A binder at this site has to satisfy a largely polar surface, where acidic and amide side chains on helices and loops surround a few alanines, valines and aromatic rings. The target is a response regulator from an unclassified Virgibacillus, possibly a single domain of it, and the binder is an antibody Fv. All structures and effects here are computed, by comparing predicted interfaces, and none is measured.

Target: MQKKILVVDDQAGIRLLLTDLFTSKGYHVTTATTGKEALDIINTNPFHLIIVDYRLPIFNGTEILDQLHQNEREIPAFLMSGFEESIREEAAQYSQVKAVLTKPFDVEEMVELVKSVIG

Starting design: VH: DVQLVESGGGLVQPGGSRKLSCAASGFTVSDYRMHWVRQAPEMGLEWVAYINGEGGFSYYGDTVKGRFTISRDNPKNTLFLQMTSLRSEDTAMYYCARFTFKSDENNEGKSYWGQGTSVTVSS VL: NIMLTQSPSSLAVSAGERVTMSCKSTQSLLNEVFDINVLAWYQQKPGQSPKLLIYWGSKRASGVPDRFTGSGSGTDFTLTINSVQPEDLAVYYCHQFFQQSTFGGGTKLEIK

Predicted starting complex, target first:
């Protein structure tokens, strides 16, 4: 069964990079540009992992996780953070968060982390 | 300096309604998860509700779910608690608070509470 | 929901004595991915709002005296006051903050 990843980021370069990377590794990748779009997509499609930027327009990535928790629809998540932004302690408050990915990404490390969580 | 000031408490009849306000200064309320916590006379703390920062999604404790609504007015930097169908067990001091910790130097290890506003539900 | 049970419900000690109090959680509060316990301790003196003492299970908040120590992990946590002072008269609450918020029932500390 092909594993499905949702990538949520308002930067097209990030969405393209991660789509190319994980498609090349055999995953099915869907992207969203906002938290609302992401929630709408999750509502109609199953995913094995969500990779979501901490900083999104309108509401941040942790609010997506809160909504999924409230709806009893918890999916493993990675949070992406900026170069100088430390969100480790905030992320720890969310049991769905399995890693924080610091931009710029280490591609090999990222692939290994995804594989460790979803195979 | 961060300051939270609650208002709007008072005496209310059972079944009545009341809206509490929390005026915030020293920070932007929509940047943080904001809470209401209550304390009945001679009792412990009970979490009532929170509203998330940017998205403004709201979550409630089981004892108030369906009766209370947390909200905010971002231009006025003010948090609200709309209470309806009030019962005698809702009698308490109501605090607004910011105690979700962020990973930045200015906010790590900090918790802010107002002085509280008292609500008494009595015939 | 995560429930917190504090013990004892109250205790009285002489100034200078060492005090320990317990907070037990129905679920682990240790986020093993980050090695962080999502638990805080608050002090509430008579007539005052709560004040943060300890966060992340063991980290002392700004301005909190060294006599206050948080320890434990997972489901069992302890607040220790190494040499109790008269101003430590308060009720002490533990607080978990995994996505939602729950307080323990409190431990009332009295000074003889």
């Amino acid at each position: 069964m092909q594993k499905k990843i949702l990538v949520v980021d308002d930067q097209a370069g990030i969405r393209l990079l991660l789509t190319d990377l994980f498609t090349s590794k055999g995953y099915h990748v869907t992207t969203a540009t906002t938290g609302k779009e992401a929630l709408d997509i999750i509502n109609t499609n199953p995913f094995h992992l969500i990779i979501v930027d901490y900083r999104l327009p309108i509401f941040n990535g942790t609010e997506i996780l809160d909504q999924l928790h409230q709806n009893e629809r918890e999916i493993p998540a990675f949070l992406m953070s900026g170069f100088e932004e430390s969100i480790r302690e905030e992320a720890a408050q969310y049991s769905q968060v399995k890693a924080v990915l610091t931009k710029p990404f280490d591609v090999e490390e990222m692939v290994e982390l995804v594989k460790s969580v979803i195979g | 300096d961060v300051q939270l000031v609650e208002s709007g408490g008072g005496l209310v009849q059972p079944g009545g309604s009341r809206k509490l306000s929390c005026a915030a200064s020293g920070f932007t309320v929509s940047d943080y998860r904001m809470h209401w916590v209550r304390q009945a006379p001679e009792m412990g703390l009970e979490w009532v509700a929170y509203i998330n920062g940017e998205g403004g999604f709201s979550y409630y404790g089981d004892t108030v779910k369906g009766r209370f609504t947390i909200s905010r007015d971002n231009p006025k930097n003010t948090l609200f608690l709309q209470m309806t169908s009030l019962r005698s067990e809702d009698t308490a001091m109501y605090y607004c608070a910011r105690f979700t910790f962020k990973s930045d130097e200015n906010n790590e290890g900090k918790s802010y509470w107002g002085q509280g506003t008292s609500v008494t539900v009595s015939s | 929901n995560i429930m917190l049970t504090q013990s004892p419900s109250s205790l009285a000690v002489s100034a200078g004595e060492r005090v320990t109090m317990s907070c037990k959680s129905t679920q682990s509060l240790l986020n093993e991915v980050f090695d962080i316990n999502v638990l805080a301790w608050y002090q509430q003196k008579p007539g005052q709002s709560p004040k943060l003492l300890i966060y992340w299970g063991s980290k002392r908040a700004s301005g909190v005296p060294d006599r206050f120590t948080g320890s434990g992990s997972g489901t069992d946590f302890t607040l220790t006051i190494n040499s109790v002072q008269p101003e430590d008269l308060a009720v002490y609450y533990c607080h978990q903050f995994f996505q939602q918020s729950t307080f323990g029932g409190g431990t009332k500390l009295e000074i003889k």

Binder residues carry HC or LC for heavy or light chain, numbered sequentially along each; residues without a prefix are the target's. Initially, the HC faces the helix bearing Glu63 and Asp66, while the LC covers the stretch from Arg88 to Val100. Each variant is built on and compared with the incumbent, the best design so far.

The variant with leucine in place of LC Ile36 is predicted to bind more strongly and becomes the incumbent. Both isomers rest against Glu89 and Ala92, but LC Trp56 now reaches Ala92 and the HC Ser103 backbone hydrogen-bonds to Glu89. The different branching may let these neighbours settle closer.

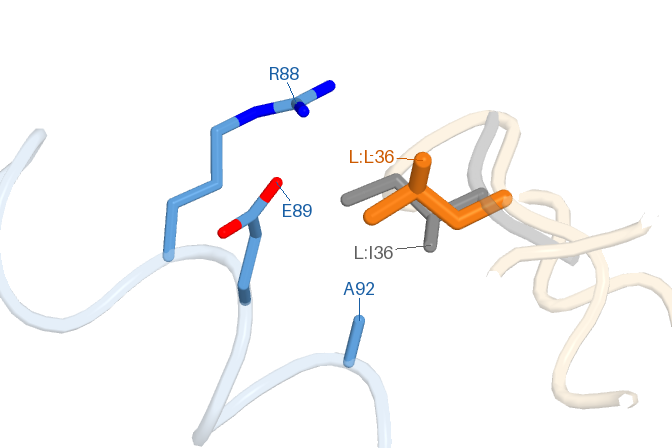
Leucine in place of LC Ile36 near Arg88, Glu89 and Ala92, with the old side chain gray, the new orange and target residues blue. In every panel, a dashed line is a polar contact in that particular model; the text goes by what most predictions agree on, which may be fewer bonds.

With arginine in place of HC Tyr59, the complex is expected to form about as readily, so the incumbent stays. The ring's contact with Gln70 gives way to a hydrogen bond with His69, and HC Phe57 shifts from Phe59 toward Asp66 and Gln70, apparently an even trade.

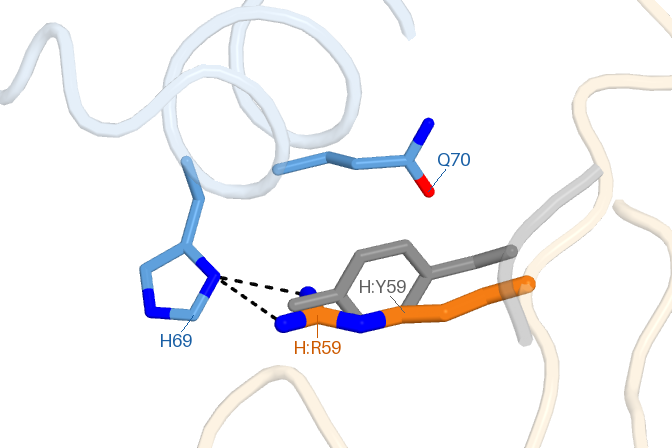
Arginine in place of HC Tyr59, beside His69 and Gln70.

Histidine in place of HC Asn52, together with tyrosine in place of LC Phe34, gives predicted binding that trails the incumbent's. The histidine hydrogen-bonds to Thr62 instead of Asp66, and the tyrosine loses Val97 and Val100. A hydroxyl may suit those nonpolar residues poorly, but either mutation could be responsible.

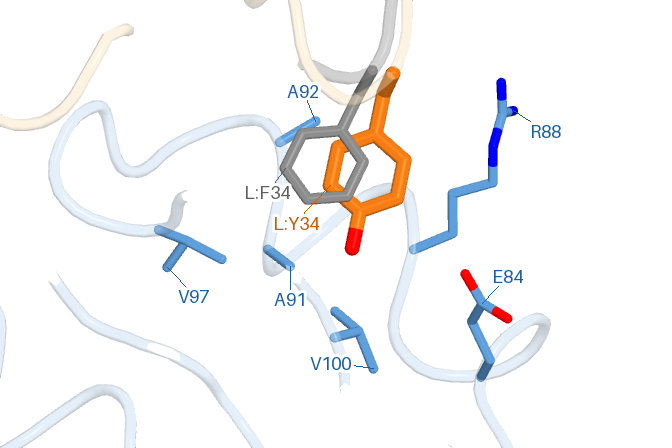
Tyrosine in place of LC Phe34, with Arg88, Ala91, Ala92, Val97 and Val100.

A variant with serine in place of HC Gly53, leucine in place of HC Phe57 and glycine in place of LC Phe34 binds far more weakly in the model. The serine, like its predecessor, only grazes Glu63, and the leucine trades Phe59 and Glu63 for Gln67. Removing the LC ring abandons Ala91, Ala92 and both valines, plausibly the largest cost, although it is not isolated.

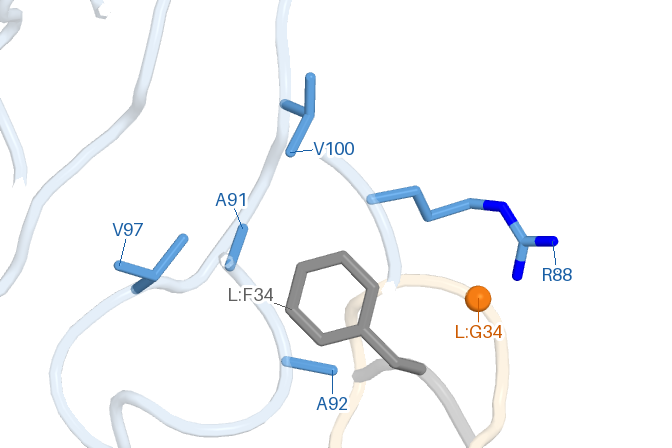
Glycine in place of LC Phe34, opposite Arg88, Ala91, Ala92, Val97 and Val100.

Given aspartate in place of HC Thr100 and glutamine in place of LC Asn31, the complex is predicted to form more readily, and both mutations carry forward. HC position 100 has no lasting target contact either way. The asparagine bonded to the Ala92 backbone, whereas the longer glutamine reaches the backbones of Tyr94 and Val97. That reach is the visible explanation, though the aspartate could act indirectly.

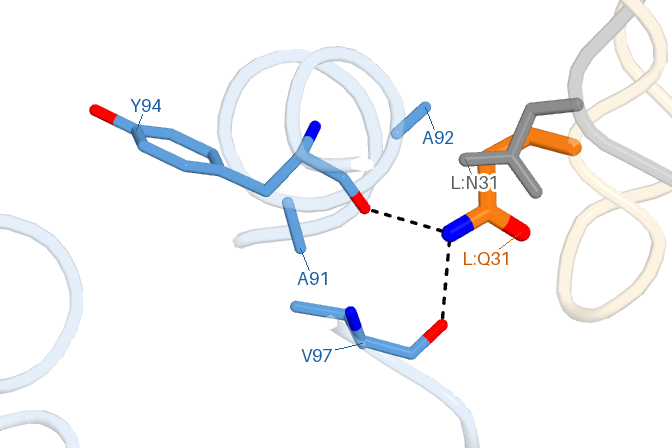
Glutamine in place of LC Asn31, with Ala92, Tyr94 and Val97.

With valine in place of LC Phe34 and lysine in place of LC Gln99, computed binding falls far behind the incumbent's. Valine keeps the backbone bond to Arg88 but misses Ala91 and Val100. Lysine gives up the His69 contact and the hydrogen bond to Gln96. A new salt bridge from HC Arg33 to Glu90 evidently does not compensate.

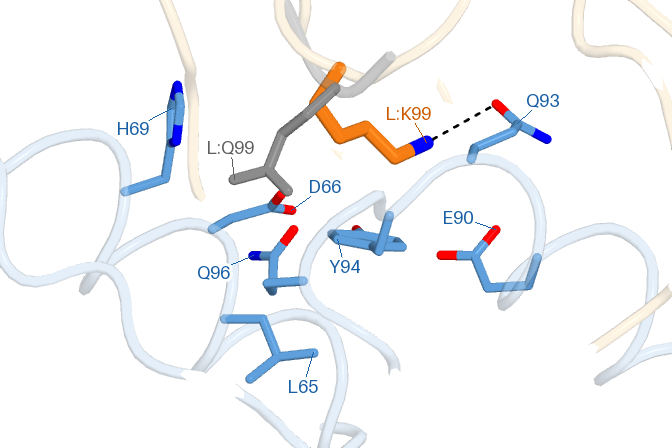
Lysine in place of LC Gln99, among His69, Gln93, Tyr94 and Gln96.

The variant with tyrosine in place of HC Glu108 is predicted to bind much the same and is not kept. Neither side chain engages the target consistently, which probably explains the indifference.

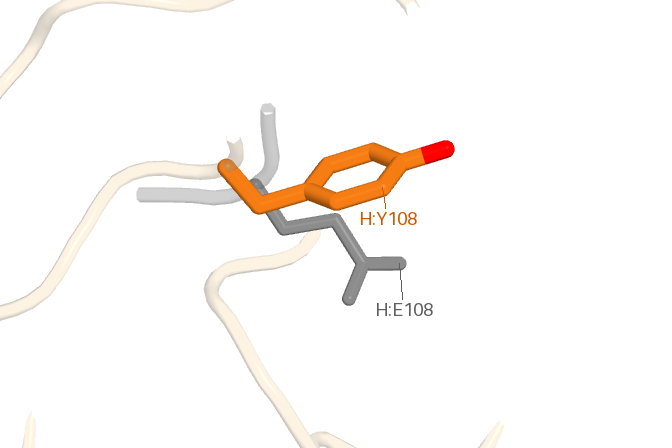
Tyrosine in place of HC Glu108, with no target residue close enough to draw.

If the LC takes methionine in place of Leu36, tyrosine in place of Gln99 and asparagine in place of Gln100, the complex should form more readily by prediction, making this the incumbent. Flexible methionine settles against Arg88 and Ala92, which leucine by now only brushes. The tyrosine keeps glutamine's contacts, lies against Gln96 and adds hydrogen bonds to Ser95 and the Gln96 backbone. The asparagine loses a marginal contact with His69. The credit belongs to the set.

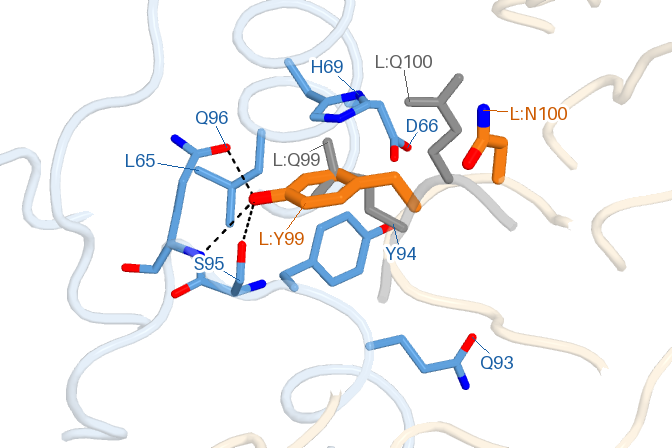
Tyrosine in place of LC Gln99 and asparagine in place of LC Gln100, near His69, Tyr94, Ser95 and Gln96.

Aspartate in place of HC Phe57, isoleucine in place of LC Gln31 and histidine in place of LC Tyr99 leave modelled binding far below the incumbent's. The Fv docks differently, with the isoleucine on Gly13 and Ile14, the histidine at Asp10 and Gln11, and the aspartate near the like-charged Glu37. Putting an acid opposite Glu63 and Asp66 while removing the glutamine's hydrogen bonds may make the original pose untenable.

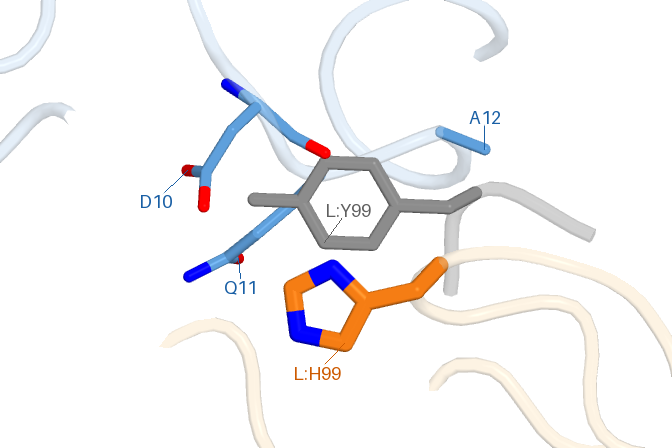
Histidine in place of LC Tyr99 near Asp10, Gln11 and Ala12, with the old binder laid onto the new pose.

The variant with leucine in place of HC Gly55, tyrosine in place of HC Phe57 and tyrosine in place of LC Trp56 is predicted to bind far more weakly. Leucine gains a firmer hold on Ile58, Phe59 and Glu63, but the HC ring leaves the helix for Phe59. The smaller LC ring loses Ala92 and scarcely reaches Glu89. Losses on both chains seem to outweigh the added bulk.

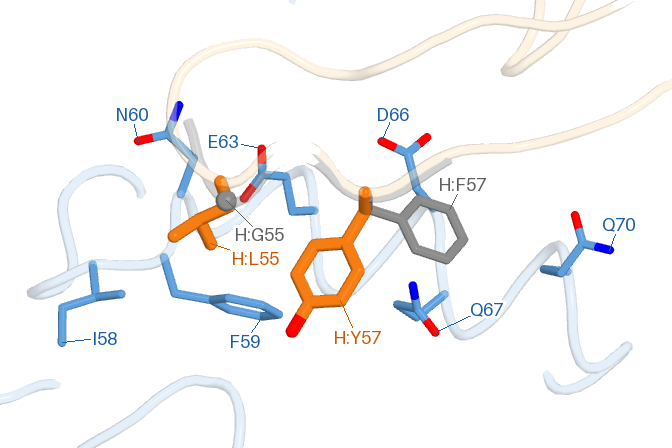
Tyrosine in place of HC Phe57 and leucine in place of HC Gly55, with Ile58, Phe59, Glu63 and Asp66.

With glycine in place of HC Asn52, tryptophan in place of LC Phe34 and asparagine in place of LC Tyr99, the modelled complex forms about as readily, and the incumbent stands. Glycine forfeits hydrogen bonds to Glu63 and Asp66. Tryptophan preserves the nonpolar contacts and hydrogen-bonds to Glu84, though the backbone bond to Arg88 goes. Asparagine covers less surface but still bonds to Ser95 and Gln96. Gains may be masking losses.

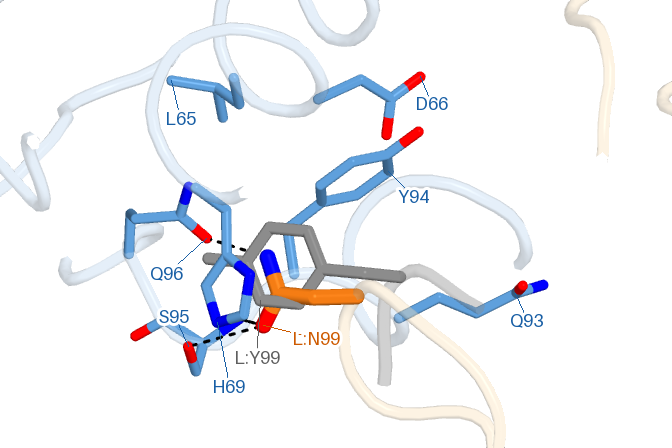
Asparagine in place of LC Tyr99, with His69, Gln93, Ser95 and Gln96.

Predicted binding with asparagine in place of LC Gln31 and glycine in place of LC Tyr99 trails the incumbent's. The shorter amide retreats from Tyr94 and Val97 to the Ala92 backbone, and glycine keeps only the backbone bond to Gln93. Both changes loosen the hold on the same target loop, the likely cause.

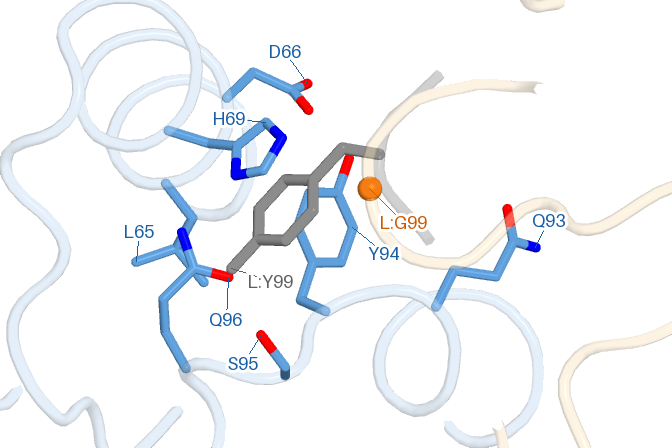
Glycine in place of LC Tyr99, facing His69, Gln93, Tyr94, Ser95 and Gln96.

The variant with glycine in place of HC Arg33 binds far more weakly, according to the prediction. The salt bridge to Asp66 and hydrogen bond to Tyr94 vanish, and HC Tyr50 and HC Asn52 also lose their bonds to Asp66. This single mutation suggests that the arginine anchors a whole polar network.

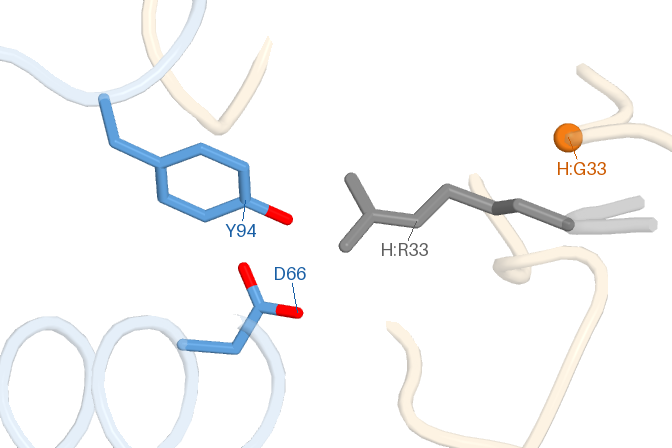
Glycine in place of HC Arg33, opposite Asp66 and Tyr94.

With arginine in place of LC Tyr99, the complex is expected to form less readily. Arginine holds only Ser95, giving up His69, Tyr94, Gln96 and the backbone bond to Gln93. Its long, charged side chain apparently fits this niche less well than the phenol.

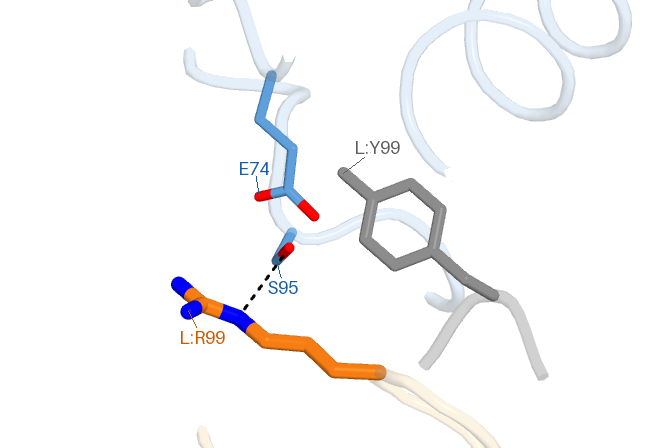
Arginine in place of LC Tyr99 near Glu74 and Ser95, with the old binder laid onto the new pose.

Computed binding with tyrosine in place of LC Phe97 resembles the incumbent's, so phenylalanine stays. Either ring lies against Gln93, and the hydroxyl finds no target partner.

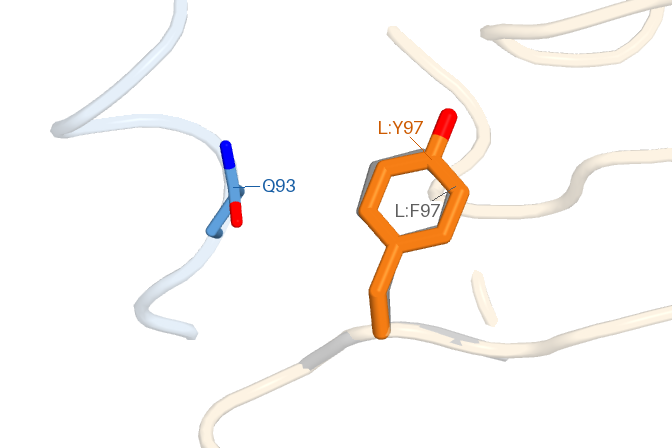
Tyrosine in place of LC Phe97, against Gln93.

The variant with isoleucine in place of HC Phe57 is predicted to bind about equally and is not adopted. It keeps Glu63, adding a backbone hydrogen bond there, but releases Asp66, Gln67 and Gln70. New contacts from HC Arg33, HC Tyr50 and HC Asn52 may make up the difference.

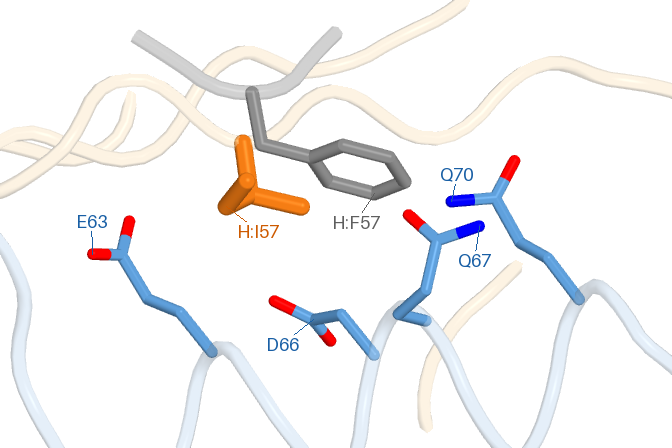
Isoleucine in place of HC Phe57, along Glu63, Asp66, Gln67 and Gln70.

The best design overall carries HC Asp100 with LC Gln31, LC Met36, LC Tyr99 and LC Asn100. It is predicted to bind far better than the starting design, with a confidently modelled interface.

Final design: VH: DVQLVESGGGLVQPGGSRKLSCAASGFTVSDYRMHWVRQAPEMGLEWVAYINGEGGFSYYGDTVKGRFTISRDNPKNTLFLQMTSLRSEDTAMYYCARFDFKSDENNEGKSYWGQGTSVTVSS VL: NIMLTQSPSSLAVSAGERVTMSCKSTQSLLQEVFDMNVLAWYQQKPGQSPKLLIYWGSKRASGVPDRFTGSGSGTDFTLTINSVQPEDLAVYYCHQFFYNSTFGGGTKLEIK

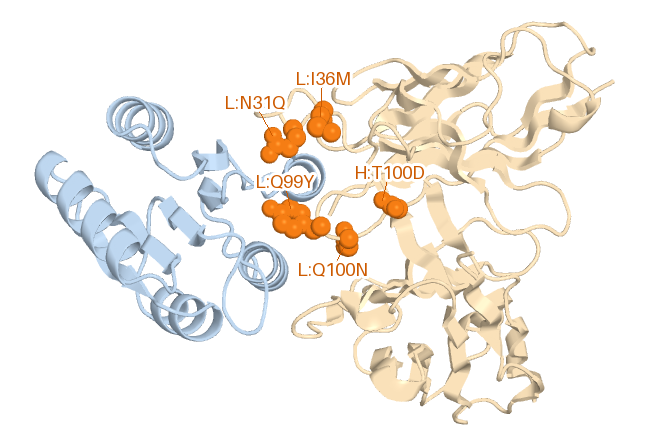
The final complex, with the target pale blue, the binder pale orange and side chains that differ from the start as orange spheres.

Against this target, the predictions favor arginine at HC 33 to pair with Asp66, supported by hydrogen-bond donors at HC 50 and 52. They favor a large aromatic at LC 34 that spans Ala91, Ala92 and the valines, with leucine or methionine at LC 36 and tryptophan at LC 56 nearby. The loop from Tyr94 to Val97 appears to want neutral hydrogen-bonding partners, glutamine at LC 31 and tyrosine at LC 99, although the gains at both came alongside other mutations.

HC 57 accepts phenylalanine or isoleucine, and HC 59, HC 108 and LC 97 tolerate the substitutions tried. The predictions argue most directly against removing HC Arg33 or putting arginine at LC 99. On the evidence of combined mutations, they also discourage small residues at LC 34, shortening LC 31 or making it nonpolar, and an acid at HC 57.